Editing a minibinder against flavodoxin

The target is flavodoxin from Clostridium: MEDKKVLVVYYSRTGTTKDVSKIIKEKLRCSVEEIHDAKNRQGIVGYIKAGREGFKKSMTVIKPIKKDPSMYDLVIIGTPVWAAHISPAIRTYIHENRQKFKNVALFSTQKGSSSNMVYKDVVELIGKIPIATLKLHSKDFKENNYMNKIQDFLKEISVKING

The starting binder has 88 residues: MSKEEFLLIIVMLVNYAKEYGITDLDEFFEQVVEEVLSEDDELFKQLDDEKLEKLKKKFMKAWKIAKGNEDFLTLEELKAMADKIDSD

In silico complex, binder last:
């Protein structure tokens, strides 16, 4: 991984996905970009609309990106799980940049331990198999288990990207 | 609005209430309606008192279903049940 350019791209509404992204940035000393949803996601109505858009696999309007994913050997994509799906901001980002990814890895944050569609959503959008995936939920944070899971995720990435 | 989408919204509101410690469901329903109306949502335009009471009864009934299953009923399970109904 030392000779590989890595970018972490994430969307975060409440900060959980952002916190995970910061940990990955620190451990890999890599670039990071936050994706900004232009829609108002505040309050109960914002929360409801966000979930419906996740459920319906809707796109949104995102602010212009600053980092070109084609310049990176690996893009690690981080998303909250909204109604079992990736967030609309991340769906939009992947769709708009789908021809620019070399290697992709995924992590998701969710409240429950239920199955989700994050992997399927991403594969359908870019037609590539992520080299590693990580699912984090509230129990992992309460039991202080998340750091070990992140470390295992990064070890798997290092093995697969270096051969 | 589809039945599965309505149930999705109820499950989301149950989770919202748990996260924010909301226990007064009557007050919560009024807050939800007020915020939707302030967004000028066409779904809730032209609601009179009678229509609001019918909607509140429907909300409370659906809430009991969702709350009774909140530990086991995930969004994926809810989606699967809706898909099964659509395939019948």
């Amino acid at each position: 991984m030392e000779d590989k350019k890595v970018l972490v791209v994430y969307y975060s509404r409440t900060g959980t996905t952002k916190d995970v992204s910061k940990i990955i940035k620190e451990k890999l000393r890599c670039s990071v970009e936050e994706i900004h949803d232009a829609k108002n996601r505040q309050g109960i109505v914002g929360y409801i609309k966000a979930g419906r858009e996740g459920f319906k696999k809707s796109m949104t309007v995102i602010k212009p990106i600053k980092k070109d994913p084609s310049m990176y050997d690996l893009v690690i994509i981080g998303t909250p799980v909204w109604a079992a799906h990736i967030s609309p901001a991340i769906r939009t980002y992947i769709h708009e940049n789908r021809q620019k990814f070399k290697n992709v890895a995924l992590f998701s944050t969710q409240k429950g331990s239920s199955s989700n569609m994050v992997y399927k959503d991403v594969v359908e959008l870019i037609g590539k198999i992520p080299i590693a995936t990580l699912k984090l939920h509230s129990k992992d944070f309460k039991e202080n288990n998340y750091m070990n899971k992140i470390q295992d995720f990064l070890k798997e990435i290092s093995v697969k990207i270096n051969g | 609005m589809s039945k599965e989408e309505f149930l999705l919204i109820i499950v989301m509101l149950v989770n919202y209430a748990k996260e924010y410690g909301i226990t007064d469901l009557d007050e919560f329903f009024e807050q939800v309606v007020e915020e939707v109306l302030s967004e000028d949502d066409e779904l809730f335009k032209q609601l009179d008192d009678e229509k609001l009471e019918k909607l509140k009864k429907k909300f409370m009934k659906a809430w009991k279903i969702a709350k009774g299953n909140e530990d086991f009923l995930t969004l994926e399970e809810l989606k699967a049940m809706a898909d099964k109904i659509d395939s019948d």

The site centers on a target helix bearing hydrophobic I44, V45, Y47, I48 and F55 alongside positively charged K49, R52 and K56. The binder's first helix lies against it with L8, I9, M12, L13 and Y16, while the second helix covers target I44. Binder E5 forms salt bridges with target R52 and K56, and binder E19 with target K111.

All structures and binding effects here are computational predictions, not measurements. Each variant is built from the best design so far, called the template, and compared with it.

1. The model says that F to M at position 44 greatly strengthens the interface. In the binder's third helix, F44 has no steady target contact, whereas M44 packs against target V45. The binder also repositions, gaining hydrogen bonds from E19 to target Y47 and from E35 to the backbone of target V45, while M12 loses one to Y47. A flexible methionine may fit where a rigid ring cannot, allowing a better overall seating. This variant becomes the template.

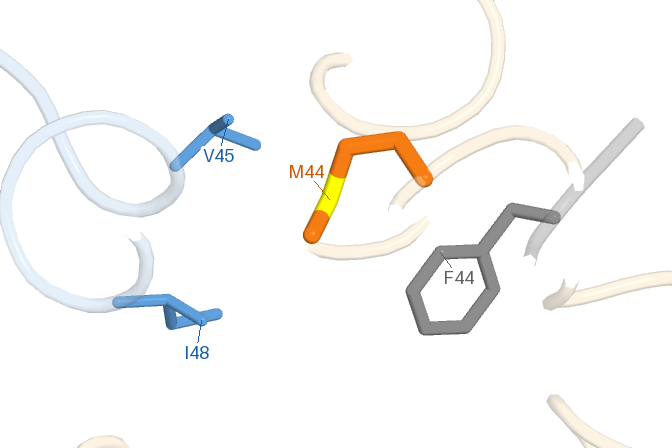
F to M at position 44 near target V45 and I48, with the old binder laid onto the new pose (old side chain gray, new one orange, target residues blue). Here and below, any dashes link polar atoms that lie close in one sampled model; the description keeps to bonds found in a majority of the models.

2. With E to D at position 39, predicted affinity improves. Both acids in this binder loop touch target V45 and form a salt bridge with target K49. Binder E35 gains contact with V45, and binder D41 loses its bridge to K49. The shorter side chain may hold the same charge pair with less freedom to move, though the contacts do not settle this. The edit is carried forward.

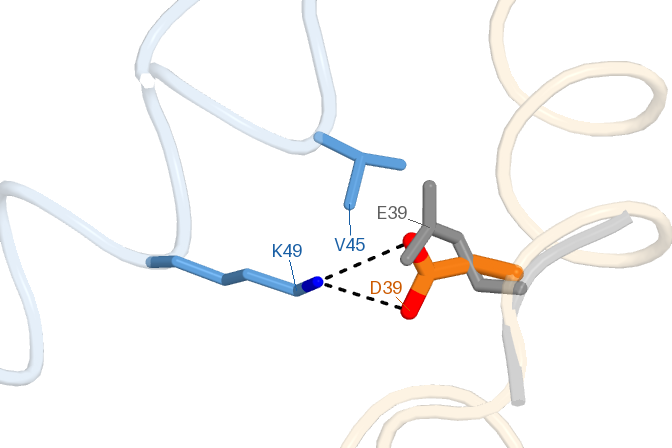
E to D at position 39, with target V45 and K49.

3. For I to M at position 9, Y to W at position 16 and T to S at position 74, computed affinity is much lower than the template's. M9 still touches target I48, and W16 adds target G43 to the tyrosine's partners, I44 and Y47. Position 74 only grazes the target either way. However, binder L8 loses target R52, and binder E19 loses its hydrogen bond to Y47. The bulkier ring may disturb the first helix, but the edits cannot be separated. The template stays.

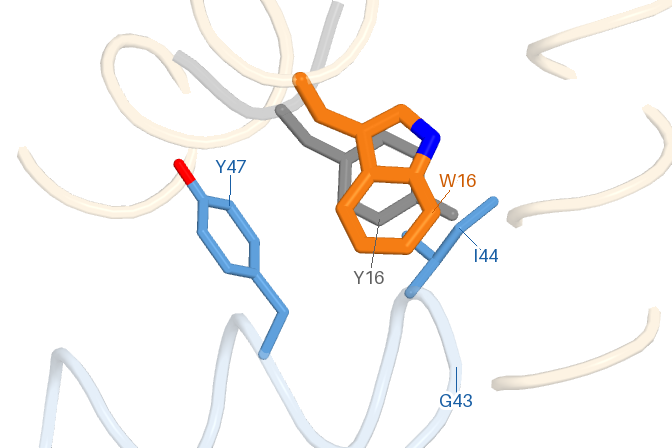
Y to W at position 16, with target G43, I44 and Y47.

4. Changing M to E at position 12 leaves predicted affinity about as it is. In the first helix, glutamate packs against target Y47, I48 and G51 just as methionine does. Its two methylene groups probably supply enough nonpolar surface. The edit is not adopted here.

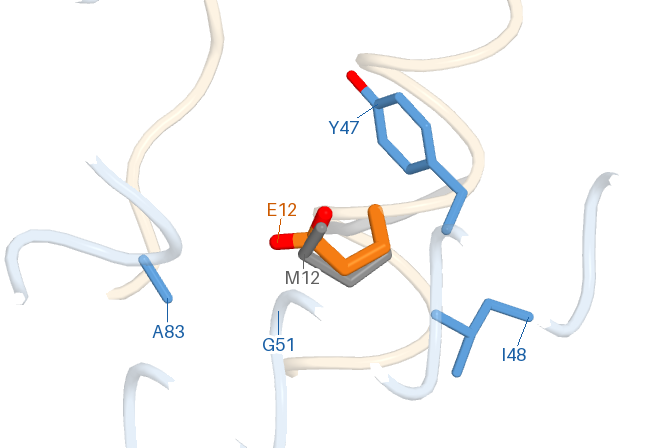
M to E at position 12, with target Y47, I48, G51 and A83.

5. Introducing M to E at position 12, L to F at position 43 and K to E at position 64 increases modelled affinity. E12 keeps target I48 and G51 but leaves Y47, which gains a hydrogen bond from binder Y20. Binder F43 lies against target R52 as leucine did, and an aromatic face suits arginine's flat, charged end. Position 64 has no steady contact before or after. Binder M44 also reaches target I48, and binder E5 gains a bridge to K56. Since the position 12 edit was neutral alone, the other two are probably involved. All three enter the template.

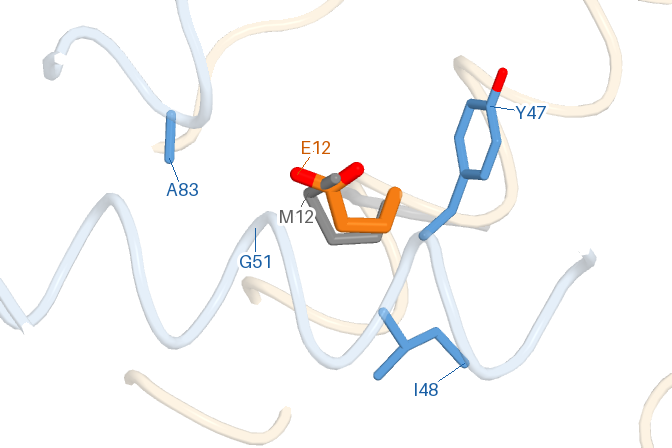
M to E at position 12 in the combined variant, with target Y47, I48, G51 and A83.

6. According to the model, L to E at position 8 severely weakens the interface. Leucine packs against target R52 and F55, but E8 only brushes V45 in a displaced binder. Binder E4, E5 and E12 lose contacts too. Despite the nearby arginine, this spot seems to need a hydrophobic side chain. The template is retained.

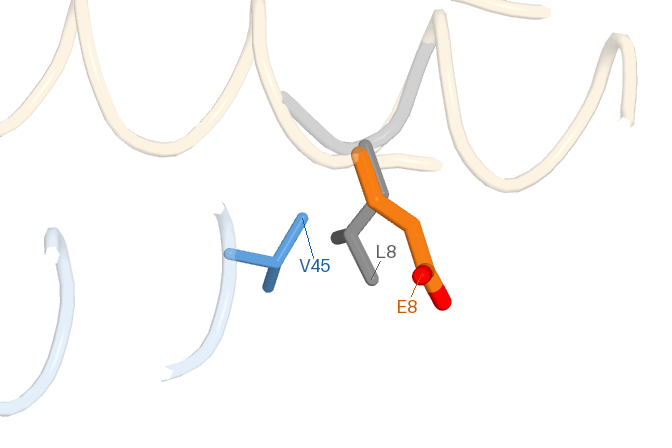
L to E at position 8 with target V45, the old binder laid onto the new pose.

7. With L to N at position 8, Y to W at position 20 and M to E at position 44, predicted affinity worsens sharply. No reliable arrangement of the complex emerges, so new contacts cannot be read. The edits remove the leucine against target R52 and F55, the hydroxyl bonded to target Y47, and the methionine against target V45, I48 and K49. Any of these losses could matter, and none of the edits is kept.

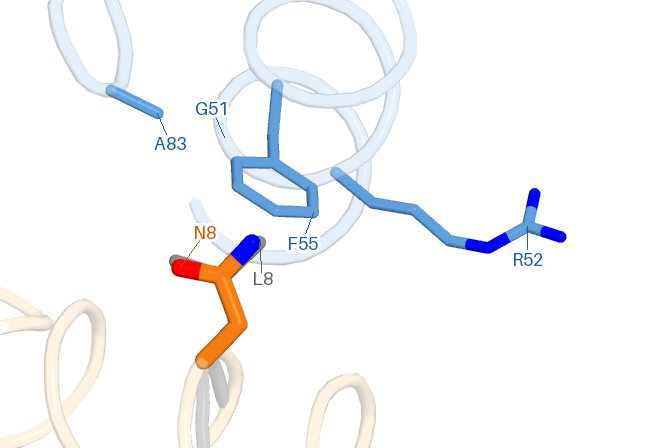
L to N at position 8 with target G51, R52, F55 and A83, the variant laid onto the template's pose.

8. For F to H at position 43, computed affinity is lower. Histidine still packs against target R52 and even adds a hydrogen bond to it. Binder E19 gains packing with target Y47, but binder L8 loses R52 and binder M44 loses K49. The added bond apparently does not make up for a smaller, more polar ring. F43 stays.

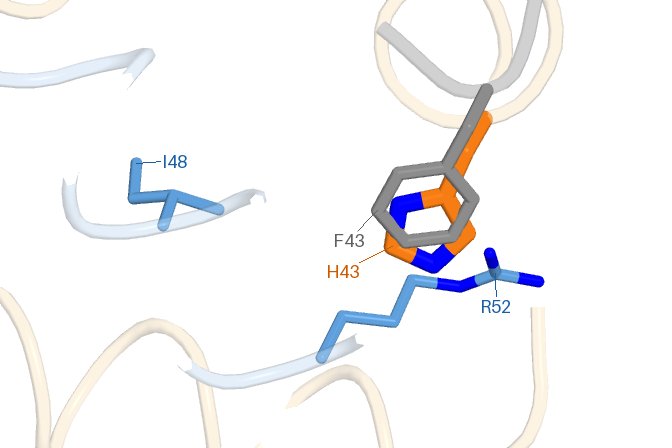
F to H at position 43, with target I48 and R52.

9. Changing Y to T at position 16 greatly weakens predicted affinity. Tyrosine spans target I44 and Y47, whereas threonine makes only a glancing contact with R52 after the binder moves. Binder L13 comes off target I48, and binder Y20 stops packing against Y47. A short side chain probably cannot fill the ring's place. The edit is dropped.

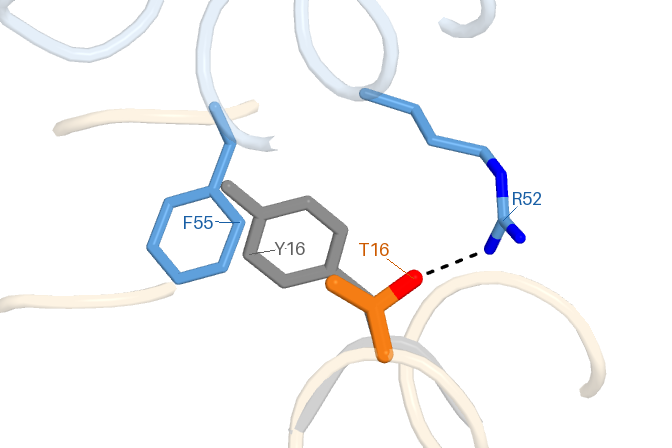
Y to T at position 16 with target R52 and F55, the old binder laid onto the new pose.

10. Introducing F to Y at position 72 leaves modelled affinity essentially unchanged. Either ring in this binder loop rests on target K111 and G112, and binder L8 trades target R52 for A83. The hydroxyl finds no hydrogen bond to the target and seems merely tolerated. The template keeps F72.

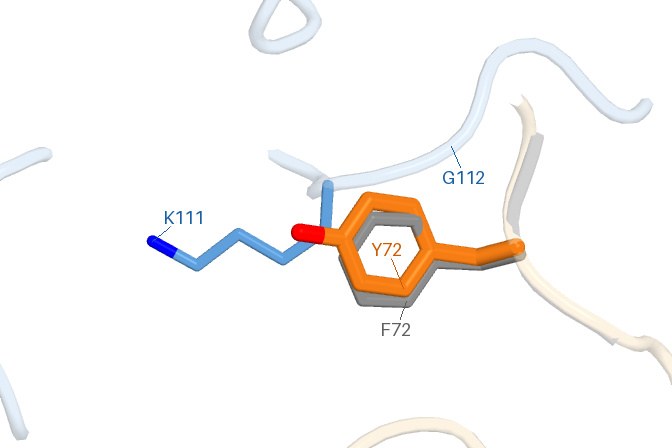
F to Y at position 72, with target K111 and G112.

11. The model says that F to L at position 43 greatly weakens the interface. With the ring gone from target R52, it cannot place the binder reliably. This reversal isolates one edit from variant 5 and, together with the histidine result, suggests that the present template depends on a nonpolar aromatic face here. The contacts do not explain why earlier templates managed with leucine. F43 is retained.

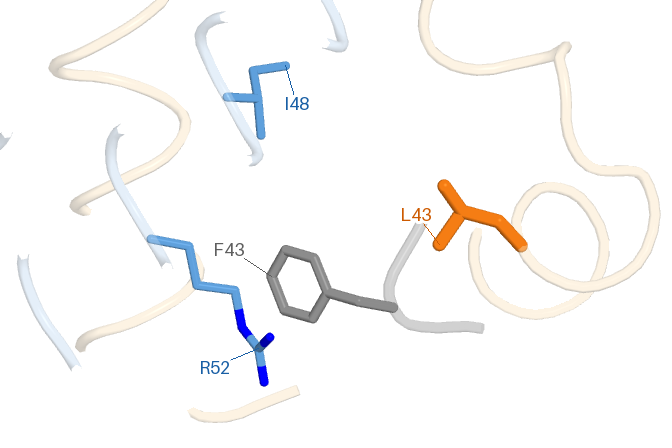
F to L at position 43 with target I48 and R52, the variant laid onto the template's pose.

12. With L to I at position 8, Y to F at position 16 and D to N at position 71, predicted affinity falls steeply. I8 keeps target F55 but swaps R52 for G51. F16 keeps target I44 and Y47 and adds G43. In a binder loop, D71 hydrogen-bonds to the side chain and backbone of target S113, while N71 only skims S138 and K139. New contacts form elsewhere, but polar links from binder E5, Y20 and E35 disappear. These conservative edits are costly together, with no single cause identifiable, and the template stands.

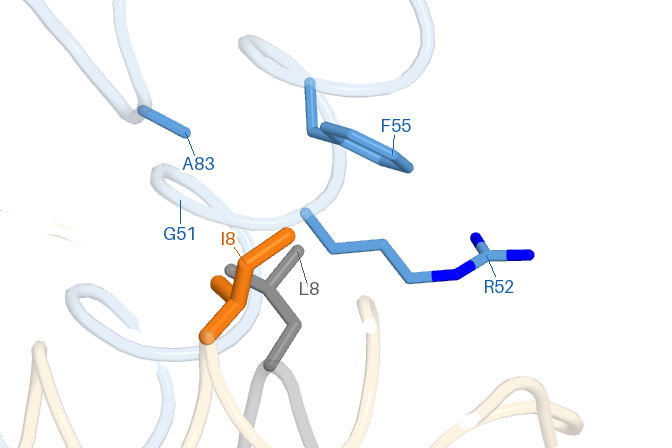
L to I at position 8, with target G51, R52, F55 and A83.

13. For L to N at position 13, computed affinity is far lower. Leucine in the first helix packs against target I48, and with asparagine no dependable complex is found. A polar amide is probably a poor partner for this hydrophobic side chain, and asparagine also tends to destabilize helices. L13 stays.

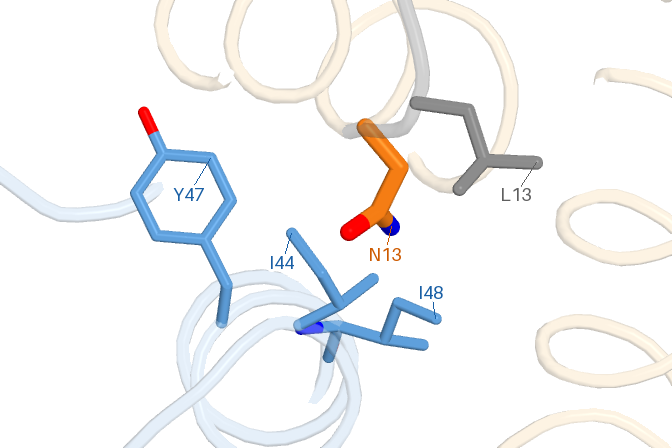
L to N at position 13, with target I44, Y47 and I48.

14. Combining L to F at position 13, Q to L at position 31 and L to V at position 75 greatly weakens predicted affinity. F13 hardly reaches target I48, L31 retains the glutamine's contact with target I44, and V75 loses the leucine's contact with target F55. The binder shifts, pulling its V32 and E35 off I44. Shape may matter as much as hydrophobicity, although no edit can be singled out. The variant is set aside.

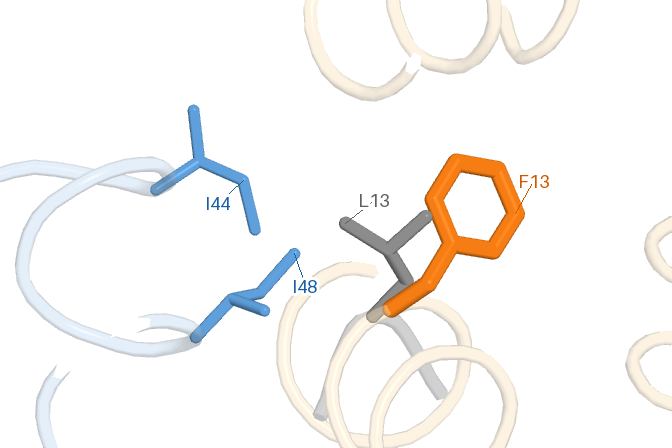
L to F at position 13, with target I44 and I48.

15. Introducing Y to M at position 16 sharply decreases modelled affinity. Methionine leaves target I44 and Y47 for I48 as the binder moves, and binder L8, Y20 and Q31 each lose a contact. As with threonine, removing the ring appears to unseat the binder, even when the replacement is long and hydrophobic. The template is unchanged.

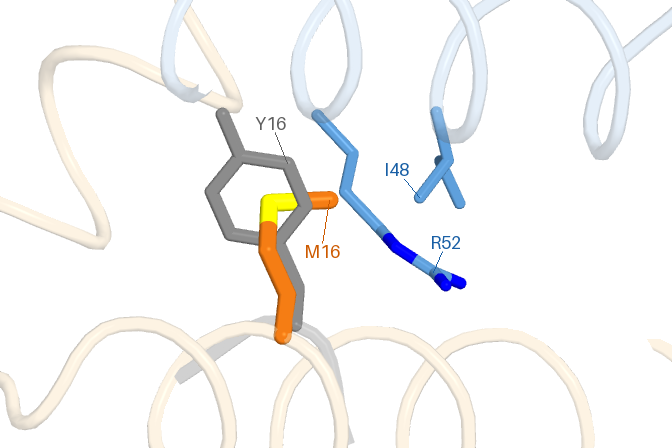
Y to M at position 16 with target I48 and R52, the old binder laid onto the new pose.

The best design is variant 5, with a confidently modelled interface and far better predicted binding than the start. It carries M to E at position 12, E to D at position 39, L to F at position 43, F to M at position 44 and K to E at position 64.

Its sequence is: MSKEEFLLIIVELVNYAKEYGITDLDEFFEQVVEEVLSDDDEFMKQLDDEKLEKLKKKFMKAWEIAKGNEDFLTLEELKAMADKIDSD

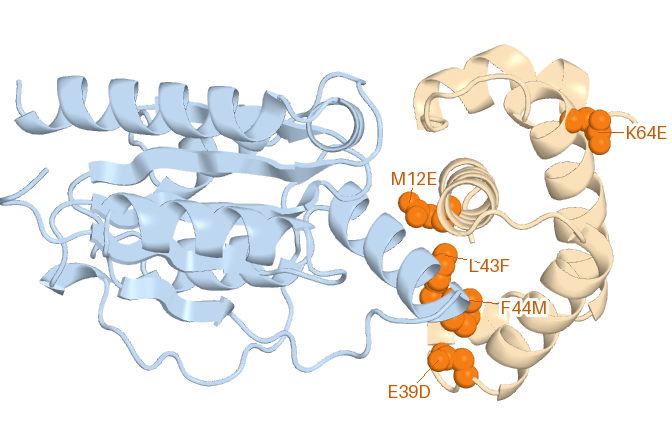
The final complex, with the target pale blue, the binder pale orange and side chains that differ from the start as orange spheres.

The predictions favor a binder that covers this target's helix with closely fitted hydrophobic side chains. That means leucine at position 8 against target R52 and F55, leucine at 13 against I48, and tyrosine at 16 across I44 and Y47. From the third helix, they favor phenylalanine at 43 against R52 and methionine at 44 against V45, I48 and K49.

Around this core, the favored design pairs binder E5, E19 and D39 with the target's positive charges, with aspartate preferred to glutamate at 39. Binder Y20, E35 and D71 supply hydrogen bonds, though their individual worth is untested. Position 12 accepts methionine or glutamate, and position 72 phenylalanine or tyrosine. The predictions argue against polar replacements at 8 and 13, removing the ring at 16, and leucine or histidine at 43.